Nanobody design against a TadG-like Flp pilus-assembly protein from Arthrobacter

Target, a putative Flp pilus-assembly TadG-like N-terminal domain-containing protein: MLVVTVVLAVSSVYIGHKKLLSVADGAALAAADTYSIDVDSGGTTTPLPSLQDARVEESASGYLVATGAAARFDQLTVDPATGTADGRTARVVLTAVVRPPIVNFLVPDGIPIVVQADARAQLVR
Binder, the starting nanobody (VHH) and first parent sequence: QVQLVESGGGLVQAGGSLRLSCAASGSSSSSFPIGWYRQAPGKQRELVAAIIGAGSTYYADSVKGRFTLSRDNAKNTVYLQMNSLKPEDTAVYYCNVVFRPDYWGQGTQVTVSS

Predicted structure:
């Protein structure tokens, strides 16, 4: 009984984490596509993609809505760490709660999971 | 920090309609991701509908085709038009920032009688 319960709980958390990470990867890629291009006014340097924190967060949230992620995860949250530190890498940090059916009475608030995915903005060659 | 105030709930017969309002104040923006959640007694809070940016909308399968979100940027308000209401739509309805709720207000009660 207890061993089966532990195996089911660990498996549920592992599966939930992988599914959430897959969503975060998609959101980061979508956010990286929201770059703007730094225009060299003299035309003497190669343009570089540029990202903004607010655009990354908005794009990630839109991806979550468009893919229906809110229905697939409990307490799905876009963490405030979502954004870009360097203006070139989109970072999406998502949190959610996993509630394995058998252990839910032991852990009524569920088991929190956190994932991070990065995607670098690039001009496609 | 965005302050959100729900209103418009009430008692309505099955098949009827209600319009809920979510008024935003503070440092609000027309692109703020706003959604409606509901919580029936004994059930977990669920996202019912959301509007993000200029055009992305989401509706839960249980309400698709019956509920419509709209945004009035001049009033900084999001409306949830609920048509063809069913008794199973009875719940407390909350509006909040989608995917980053800081806290929940009191909500607005919607009761659909048969």

The site on the target is mostly helical. Leu51, Ala54, Glu57, Glu58, Ser61, Gly62, Leu64, Val65, Ala66, Ala70 and Ala71 lie in helices, Thr95 lies in a strand, and Gly68, Gln75, Leu76, Thr77, Val78, Asp79, Pro80, Arg99 and Asp109 lie in loops. It thus offers small apolar side chains flanked by acidic ones. All structures and binding outcomes here are computed from models, and no experiment has tested them. Residues are numbered sequentially along each chain, not by an antibody scheme. The model gives no trustworthy placement for the starting nanobody, so its contacts cannot be read.

The first mutant is F99I + R100I, two neighboring edits in CDR3 that replace an aromatic and a cationic side chain with branched aliphatic ones. It is inferior by the score, and the parent sequence stays. Neither version has a pose clear enough to read, so contacts do not explain the drop. The loss of the ring, the charge or both may matter.

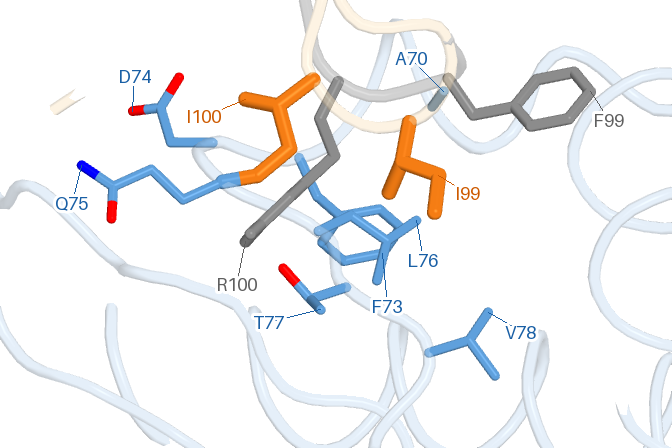
F99I + R100I, with the old binder laid onto the new pose, near target Ala70, Phe73, Asp74, Gln75, Leu76, Thr77 and Val78; the old side chains are gray, the new ones orange and the target's residues blue. Each close-up shows one of several predicted models, with close polar atoms joined by dashes; only those that persist from model to model count as bonds in the text.

I52T swaps a CDR2 isoleucine for the smaller, partly polar threonine. This mutant outperforms the parent sequence in silico and replaces it. The complex now has a readable pose, in which binder Thr52 rests against target Val65. A compact side chain probably suits this spot, though the old pose is too uncertain for a direct comparison.

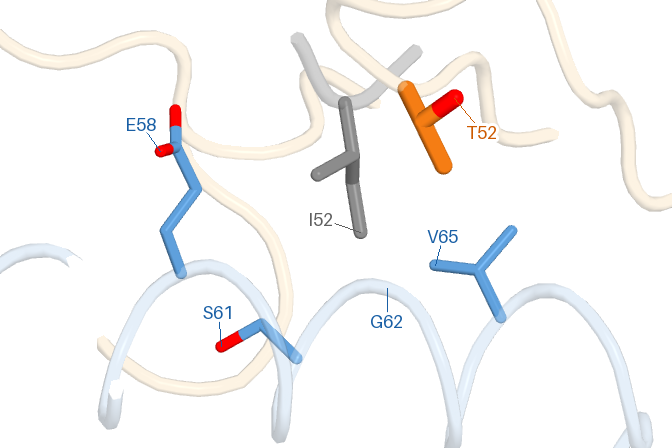
I52T near target Glu58, Ser61, Gly62 and Val65.

T52L + F99V puts a larger aliphatic side chain in CDR2 and a smaller one in CDR3. Computed binding goes down sharply, and the parent sequence stays. In the parent, binder Phe99 is buried among target Ser61, Leu64, Val65, Ala70, Leu76, Thr77 and Val78, and its backbone hydrogen-bonds with the backbone of Val78. The mutant has no dependable pose. Valine is probably too small to replace the ring, but the pair does not show how much each edit costs.

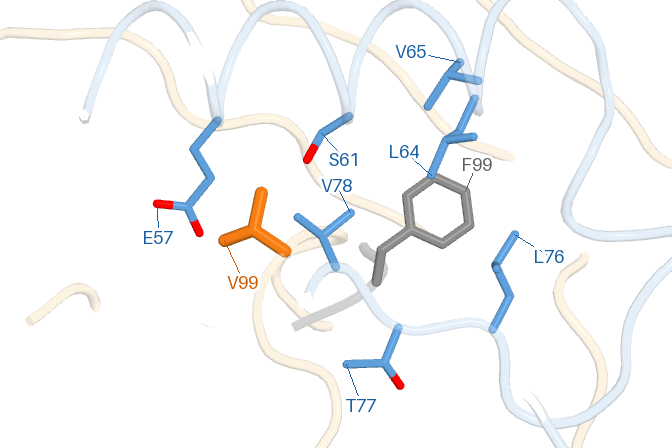
F99V, laid onto the earlier design's pose, near target Glu57, Ser61, Leu64, Val65, Leu76, Thr77 and Val78.

S28R places a long cationic side chain in CDR1. The mutant is on a par with the parent sequence by the score, and the parent is kept. Binder Ser28 has no lasting contact with the target, whereas Arg28 forms a salt bridge with target Glu58. The charges match, but an exposed salt bridge often gains little, since both partners give up water to form it.

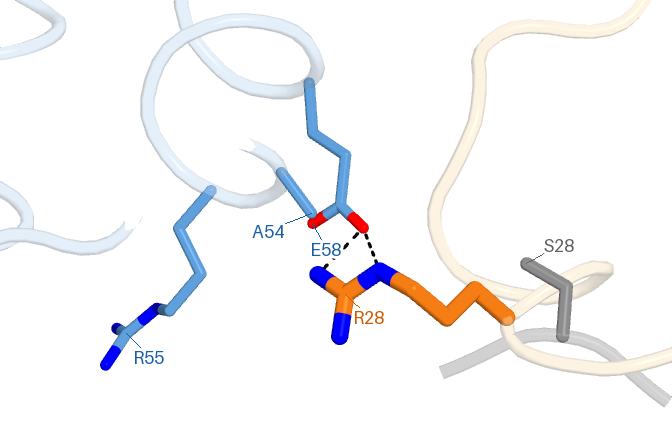
S28R, with the old binder laid onto the new pose, near target Ala54, Arg55 and Glu58.

T52M tests a long, flexible side chain at the CDR2 position. By the model, this mutant is less likely to bind, so the parent sequence stays. Binder Thr52 sits on target Val65, while Met52 moves to Ser61 and Gly62. The backbone of binder Gly53 gains a hydrogen bond to target Glu58, but binder Phe32 leaves Glu57 and Pro33 leaves Ser61. The bulk of methionine probably disturbs its neighbors.

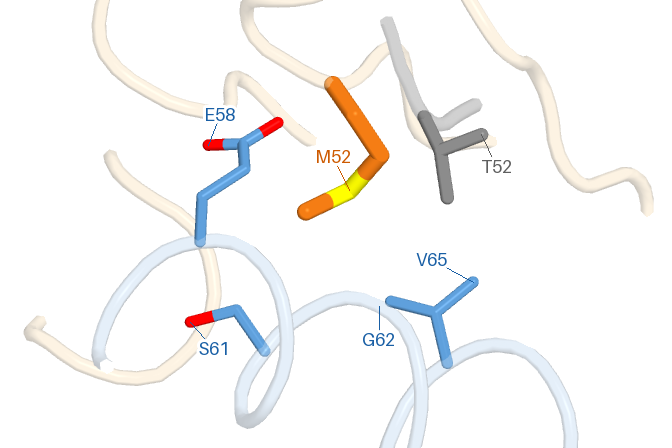
T52M near target Glu58, Ser61, Gly62 and Val65.

F32L + A50P changes an aromatic residue in CDR1 and a small one in CDR2. Predicted affinity is lower, and the parent sequence is retained. Binder Phe32 lies along target Glu57 and Glu58, and Leu32 keeps no lasting contact there. Pro50 still meets target Val65, as Ala50 does. The visible loss is at position 32, but rigid proline may also carry a cost, and the two are not separated.

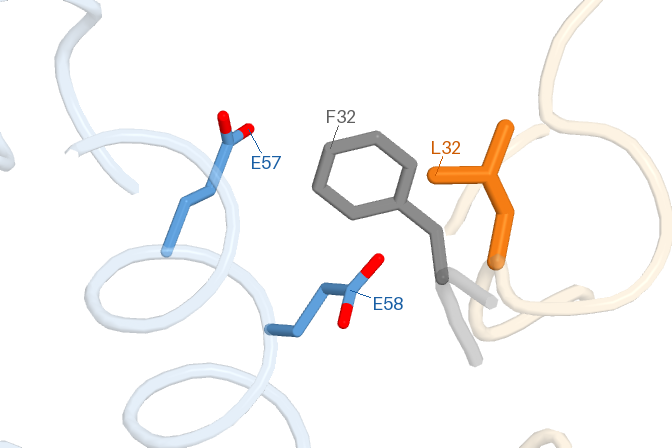
F32L near target Glu57 and Glu58.

P33Q + F99L brings a polar side chain into CDR1 and a non-aromatic one into CDR3. The mutant is far inferior by the score, and the parent sequence stays. In the parent, binder Pro33 touches target Ser61 and Val65, and Phe99 fills its apolar pocket between the helix and the loop at Leu76 to Val78. The mutant's pose is too uncertain to read. Leucine is apolar but lacks the flat ring, which may be part of the problem; the share due to Gln33 is unknown.

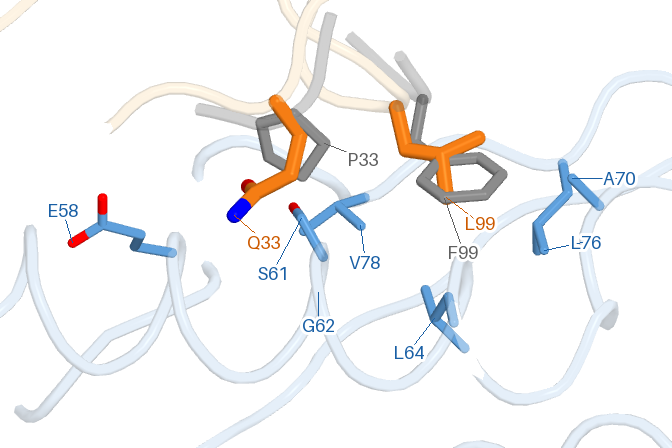
P33Q + F99L near target Glu58, Ser61, Gly62, Leu64, Ala70, Leu76 and Val78.

Y58L removes an aromatic ring at the end of CDR2. This mutant underperforms the parent sequence in silico and is not carried forward. Binder Tyr58 rests on target Gly68, and with Leu58 the model no longer settles on a reliable pose. A broad ring probably covers this flat, small-residue surface better than leucine does.

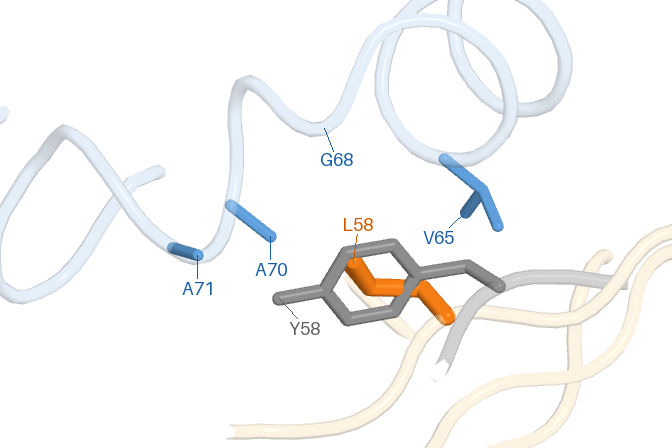
Y58L near target Val65, Gly68, Ala70 and Ala71.

P101R exchanges a CDR3 proline for arginine. Computed binding goes up, and the mutant becomes the parent sequence. Binder Pro101 has no stable contact with the target, while Arg101 forms a salt bridge with target Asp79. The gain plausibly comes from placing a positive charge beside an acidic residue that had no partner at this position.

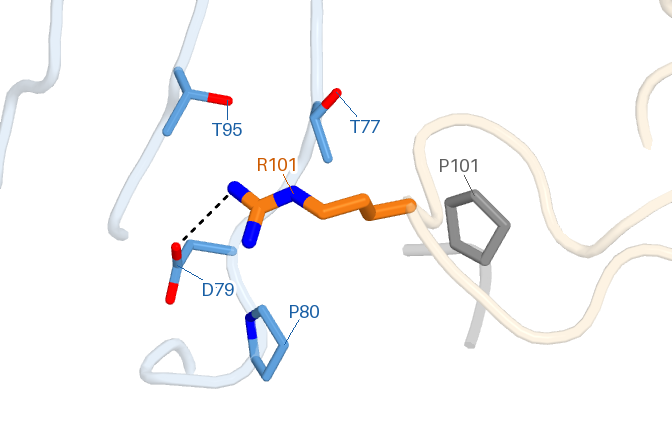
P101R, with the old binder laid onto the new pose, near target Thr77, Asp79, Pro80 and Thr95.

S31I + R101G removes a small polar side chain from CDR1 and the charged one from CDR3. The mutant is less likely to bind, by the model, and the parent sequence stays. Binder Ser31 hydrogen-bonds to target Glu58, and Ile31 only grazes it. Gly101 loses the salt bridge with Asp79 and keeps marginal contact with Leu76 and Thr77. The whole pose also shifts: binder Pro33, Tyr37 and Leu47 gain contacts with Gly62 or Gly68, while Phe32, Thr52 and Tyr58 lose some of theirs. Losing two polar partners fits the drop, without showing which matters more.

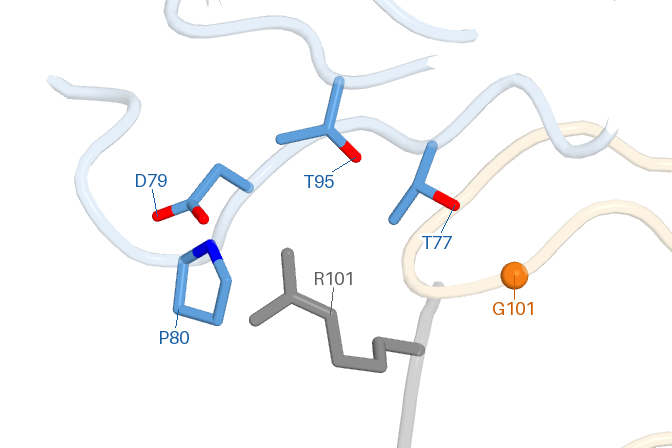
R101G near target Thr77, Asp79, Pro80 and Thr95.

V98I + R101G enlarges one CDR3 side chain and strips another. Predicted affinity is much lower, and the parent sequence is kept. Binder Val98 contacts target Val65, and Arg101 pairs with Asp79; the mutant offers no pose firm enough to compare. The lost charge is a likely contributor, and the extra bulk of isoleucine may be another.

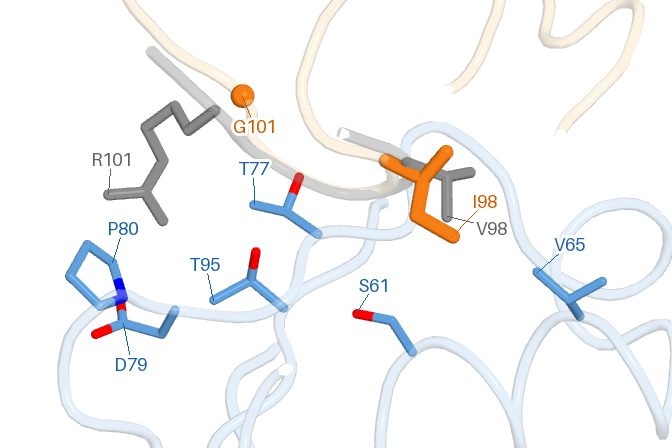
V98I + R101G near target Ser61, Val65, Thr77, Asp79, Pro80 and Thr95.

Y58M puts a flexible, non-aromatic side chain at the end of CDR2. The mutant is inferior by the score, and the parent sequence stays. Binder Tyr58 lies on target Ala70 and Ala71, while Met58 reaches Val65 and Ala70. Apolar contact survives, so what is missing is probably the breadth and stiffness of the ring.

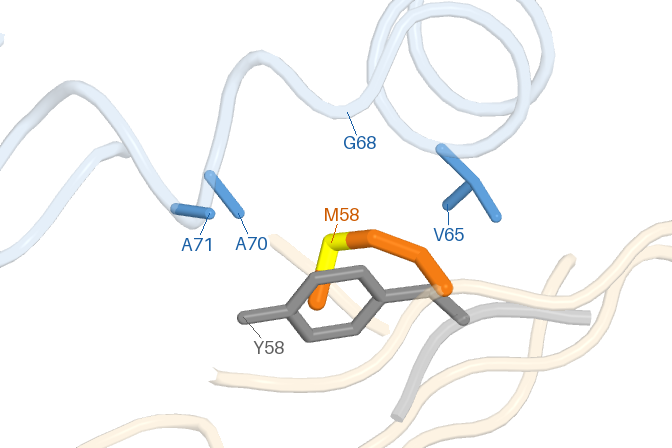
Y58M near target Val65, Gly68, Ala70 and Ala71.

A50V adds bulk to a small CDR2 residue. The mutant falls far below the parent sequence in silico and is dropped. Binder Ala50 sits against target Val65, and with Val50 the model finds no pose it can support. Both residues are apolar, so the likely trouble is size: there seems to be little spare room here.

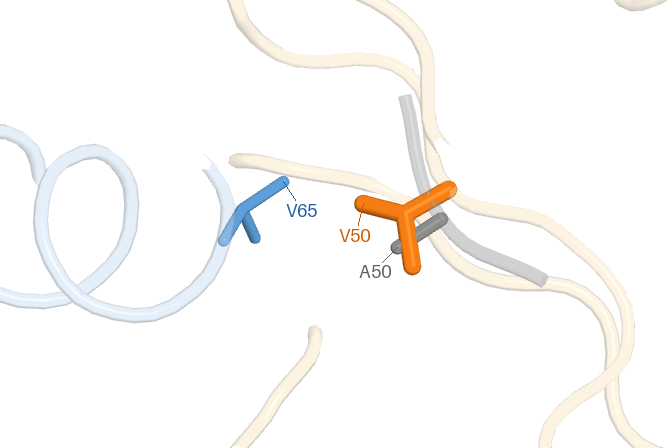
A50V near target Val65.

F32H + F99H turns two phenylalanines, one in CDR1 and one in CDR3, into histidines. Computed binding goes down by a wide margin, and the parent sequence stays. Binder Phe32 touches target Ala54, Glu57 and Glu58, and Phe99 occupies the apolar pocket; the mutant's pose is unreliable. Histidine keeps a ring but is more polar, which probably suits the pocket at position 99 poorly. The effect of His32 cannot be separated.

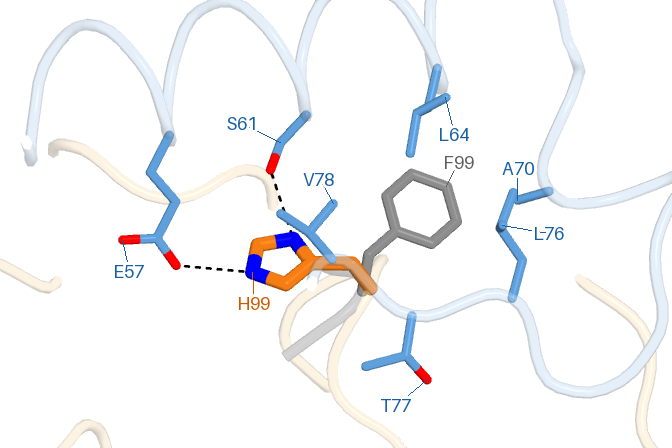
F99H near target Glu57, Ser61, Leu64, Ala70, Leu76, Thr77 and Val78.

S28R + F32T places a cation and a small polar residue in CDR1. The mutant is superior by the score and becomes the parent sequence. Binder Arg28 forms a salt bridge with target Glu58 and touches Ala54, although it lies near the like-charged target Arg55. Thr32 trades the contacts of Phe32 with Ala54, Glu57 and Glu58 for a hydrogen bond to Glu58. Binder Pro33 also gains contact with Glu58, and Thr52 with Gly62. Polar groups suit this acidic edge, but since S28R alone changes little, the gain may rest on F32T or on the combination.

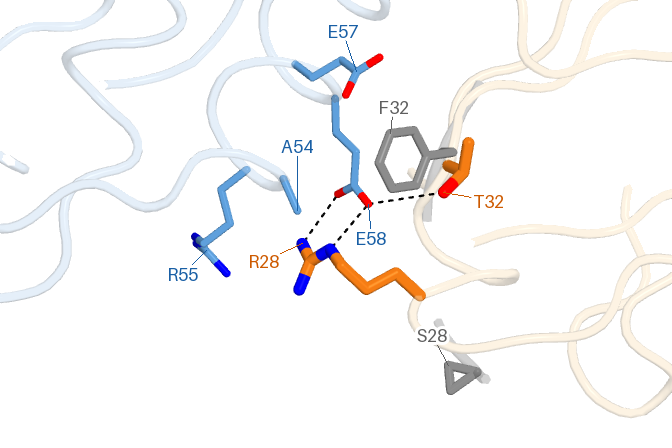
S28R + F32T near target Ala54, Arg55, Glu57 and Glu58.

T52I + V98A restores the original CDR2 isoleucine and trims a CDR3 valine. By the model, the mutant is less likely to bind, and the parent sequence stays. Binder Ile52 still meets target Gly62 and Val65, as Thr52 does. Ala98 loses the side-chain contact of Val98 with Val65, and its backbone hydrogen-bonds to Ser61 instead. The smaller side chain at 98 may leave Val65 less well covered, though Ile52 could also contribute.

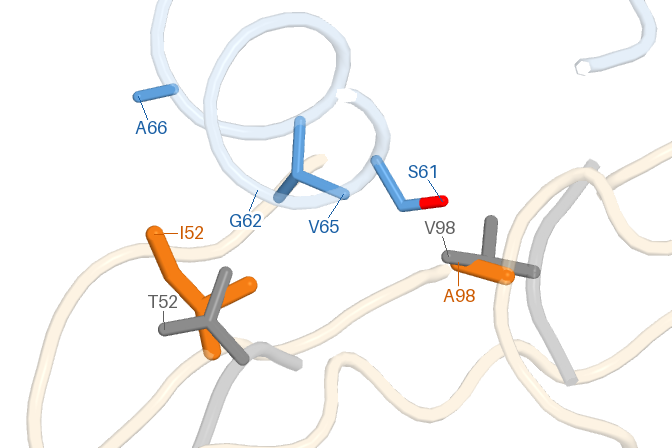
T52I + V98A near target Ser61, Gly62, Val65 and Ala66.

P33S + S56V makes one CDR1 residue polar and one CDR2 residue apolar. Predicted affinity is higher, and the mutant becomes the parent sequence. Binder Pro33 rests on target Glu58 and Ser61, while Ser33 makes only slight contact with Ser61 and Gly62. Ser56 has a marginal contact with Val65, and Val56 settles on Ala66. The new apolar contact at 56 is a plausible source of the gain, but the edits are not tested apart.

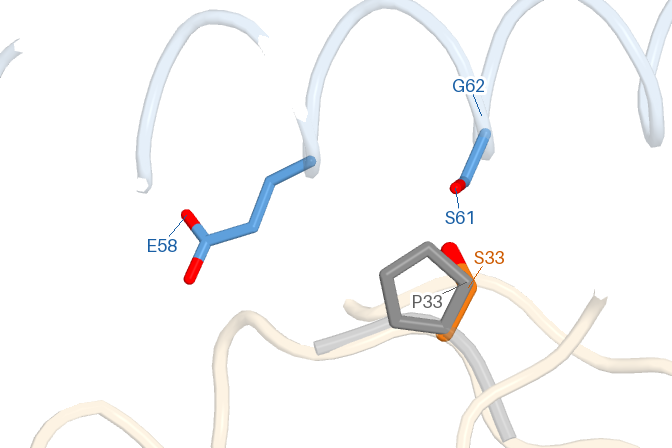
P33S near target Glu58, Ser61 and Gly62.

S31T + A54D adds a methyl group in CDR1 and a negative charge in CDR2. The mutant is level with the parent sequence by the score, which therefore stays. Binder Thr31 keeps the hydrogen bond of Ser31 to target Glu58, and neither Ala54 nor Asp54 of the binder makes a lasting contact. With the interface essentially unchanged, a flat result is unsurprising.

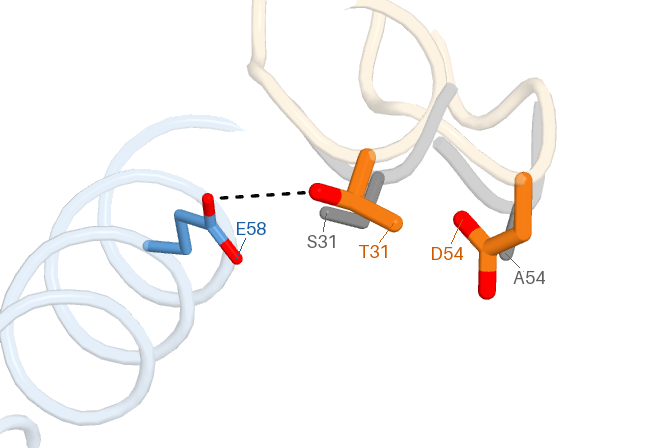
S31T + A54D near target Glu58.

The best design overall is the parent sequence left standing after that comparison. It carries S28R, F32T, P33S, I52T, S56V and P101R, and its predicted affinity is far higher than that of the starting nanobody.

Final design: QVQLVESGGGLVQAGGSLRLSCAASGSRSSSTSIGWYRQAPGKQRELVAAITGAGVTYYADSVKGRFTLSRDNAKNTVYLQMNSLKPEDTAVYYCNVVFRRDYWGQGTQVTVSS

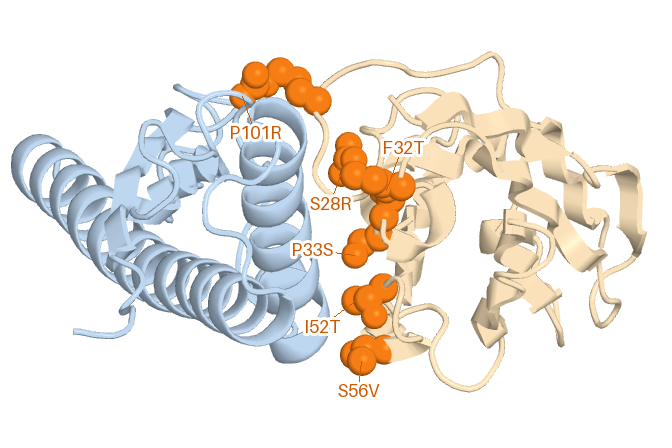
The whole final complex, with the target in pale blue, the binder in pale orange and the side chains that differ from the start as orange spheres.

The predictions favor a binder that fills the apolar part of this site and places complementary polar groups around it. Position 99 in CDR3 appears to be the anchor and wants phenylalanine: isoleucine, valine, leucine and histidine all come with losses, though always alongside another edit. Position 58 wants tyrosine over target Gly68, Ala70 and Ala71, since leucine and methionine each fail to match it on their own. Position 50 wants alanine, as valine alone is heavily penalized. Position 52 favors threonine, with methionine the clearest warning against bulk. Valine looks suitable at 98 against target Val65, and at 56 against Ala66, but neither position is tested in isolation.

Around this core, the target's acidic residues call for positive or hydrogen-bonding partners. Arginine at 101 is the best-supported case, reaching Asp79, Thr77 and Thr95 in the final model. Arg100 pairs with Glu57 there, and Arg28 pairs with Glu58, although S28R helps only in company with F32T. A small hydroxyl residue at 31 keeps a hydrogen bond to Glu58, and framework Gln44 adds hydrogen bonds to Gln75 and Arg99. What the predictions advise against is extra bulk at 50 and 52, loss of the ring at 58 and probably at 99, and removal of the charge at 101.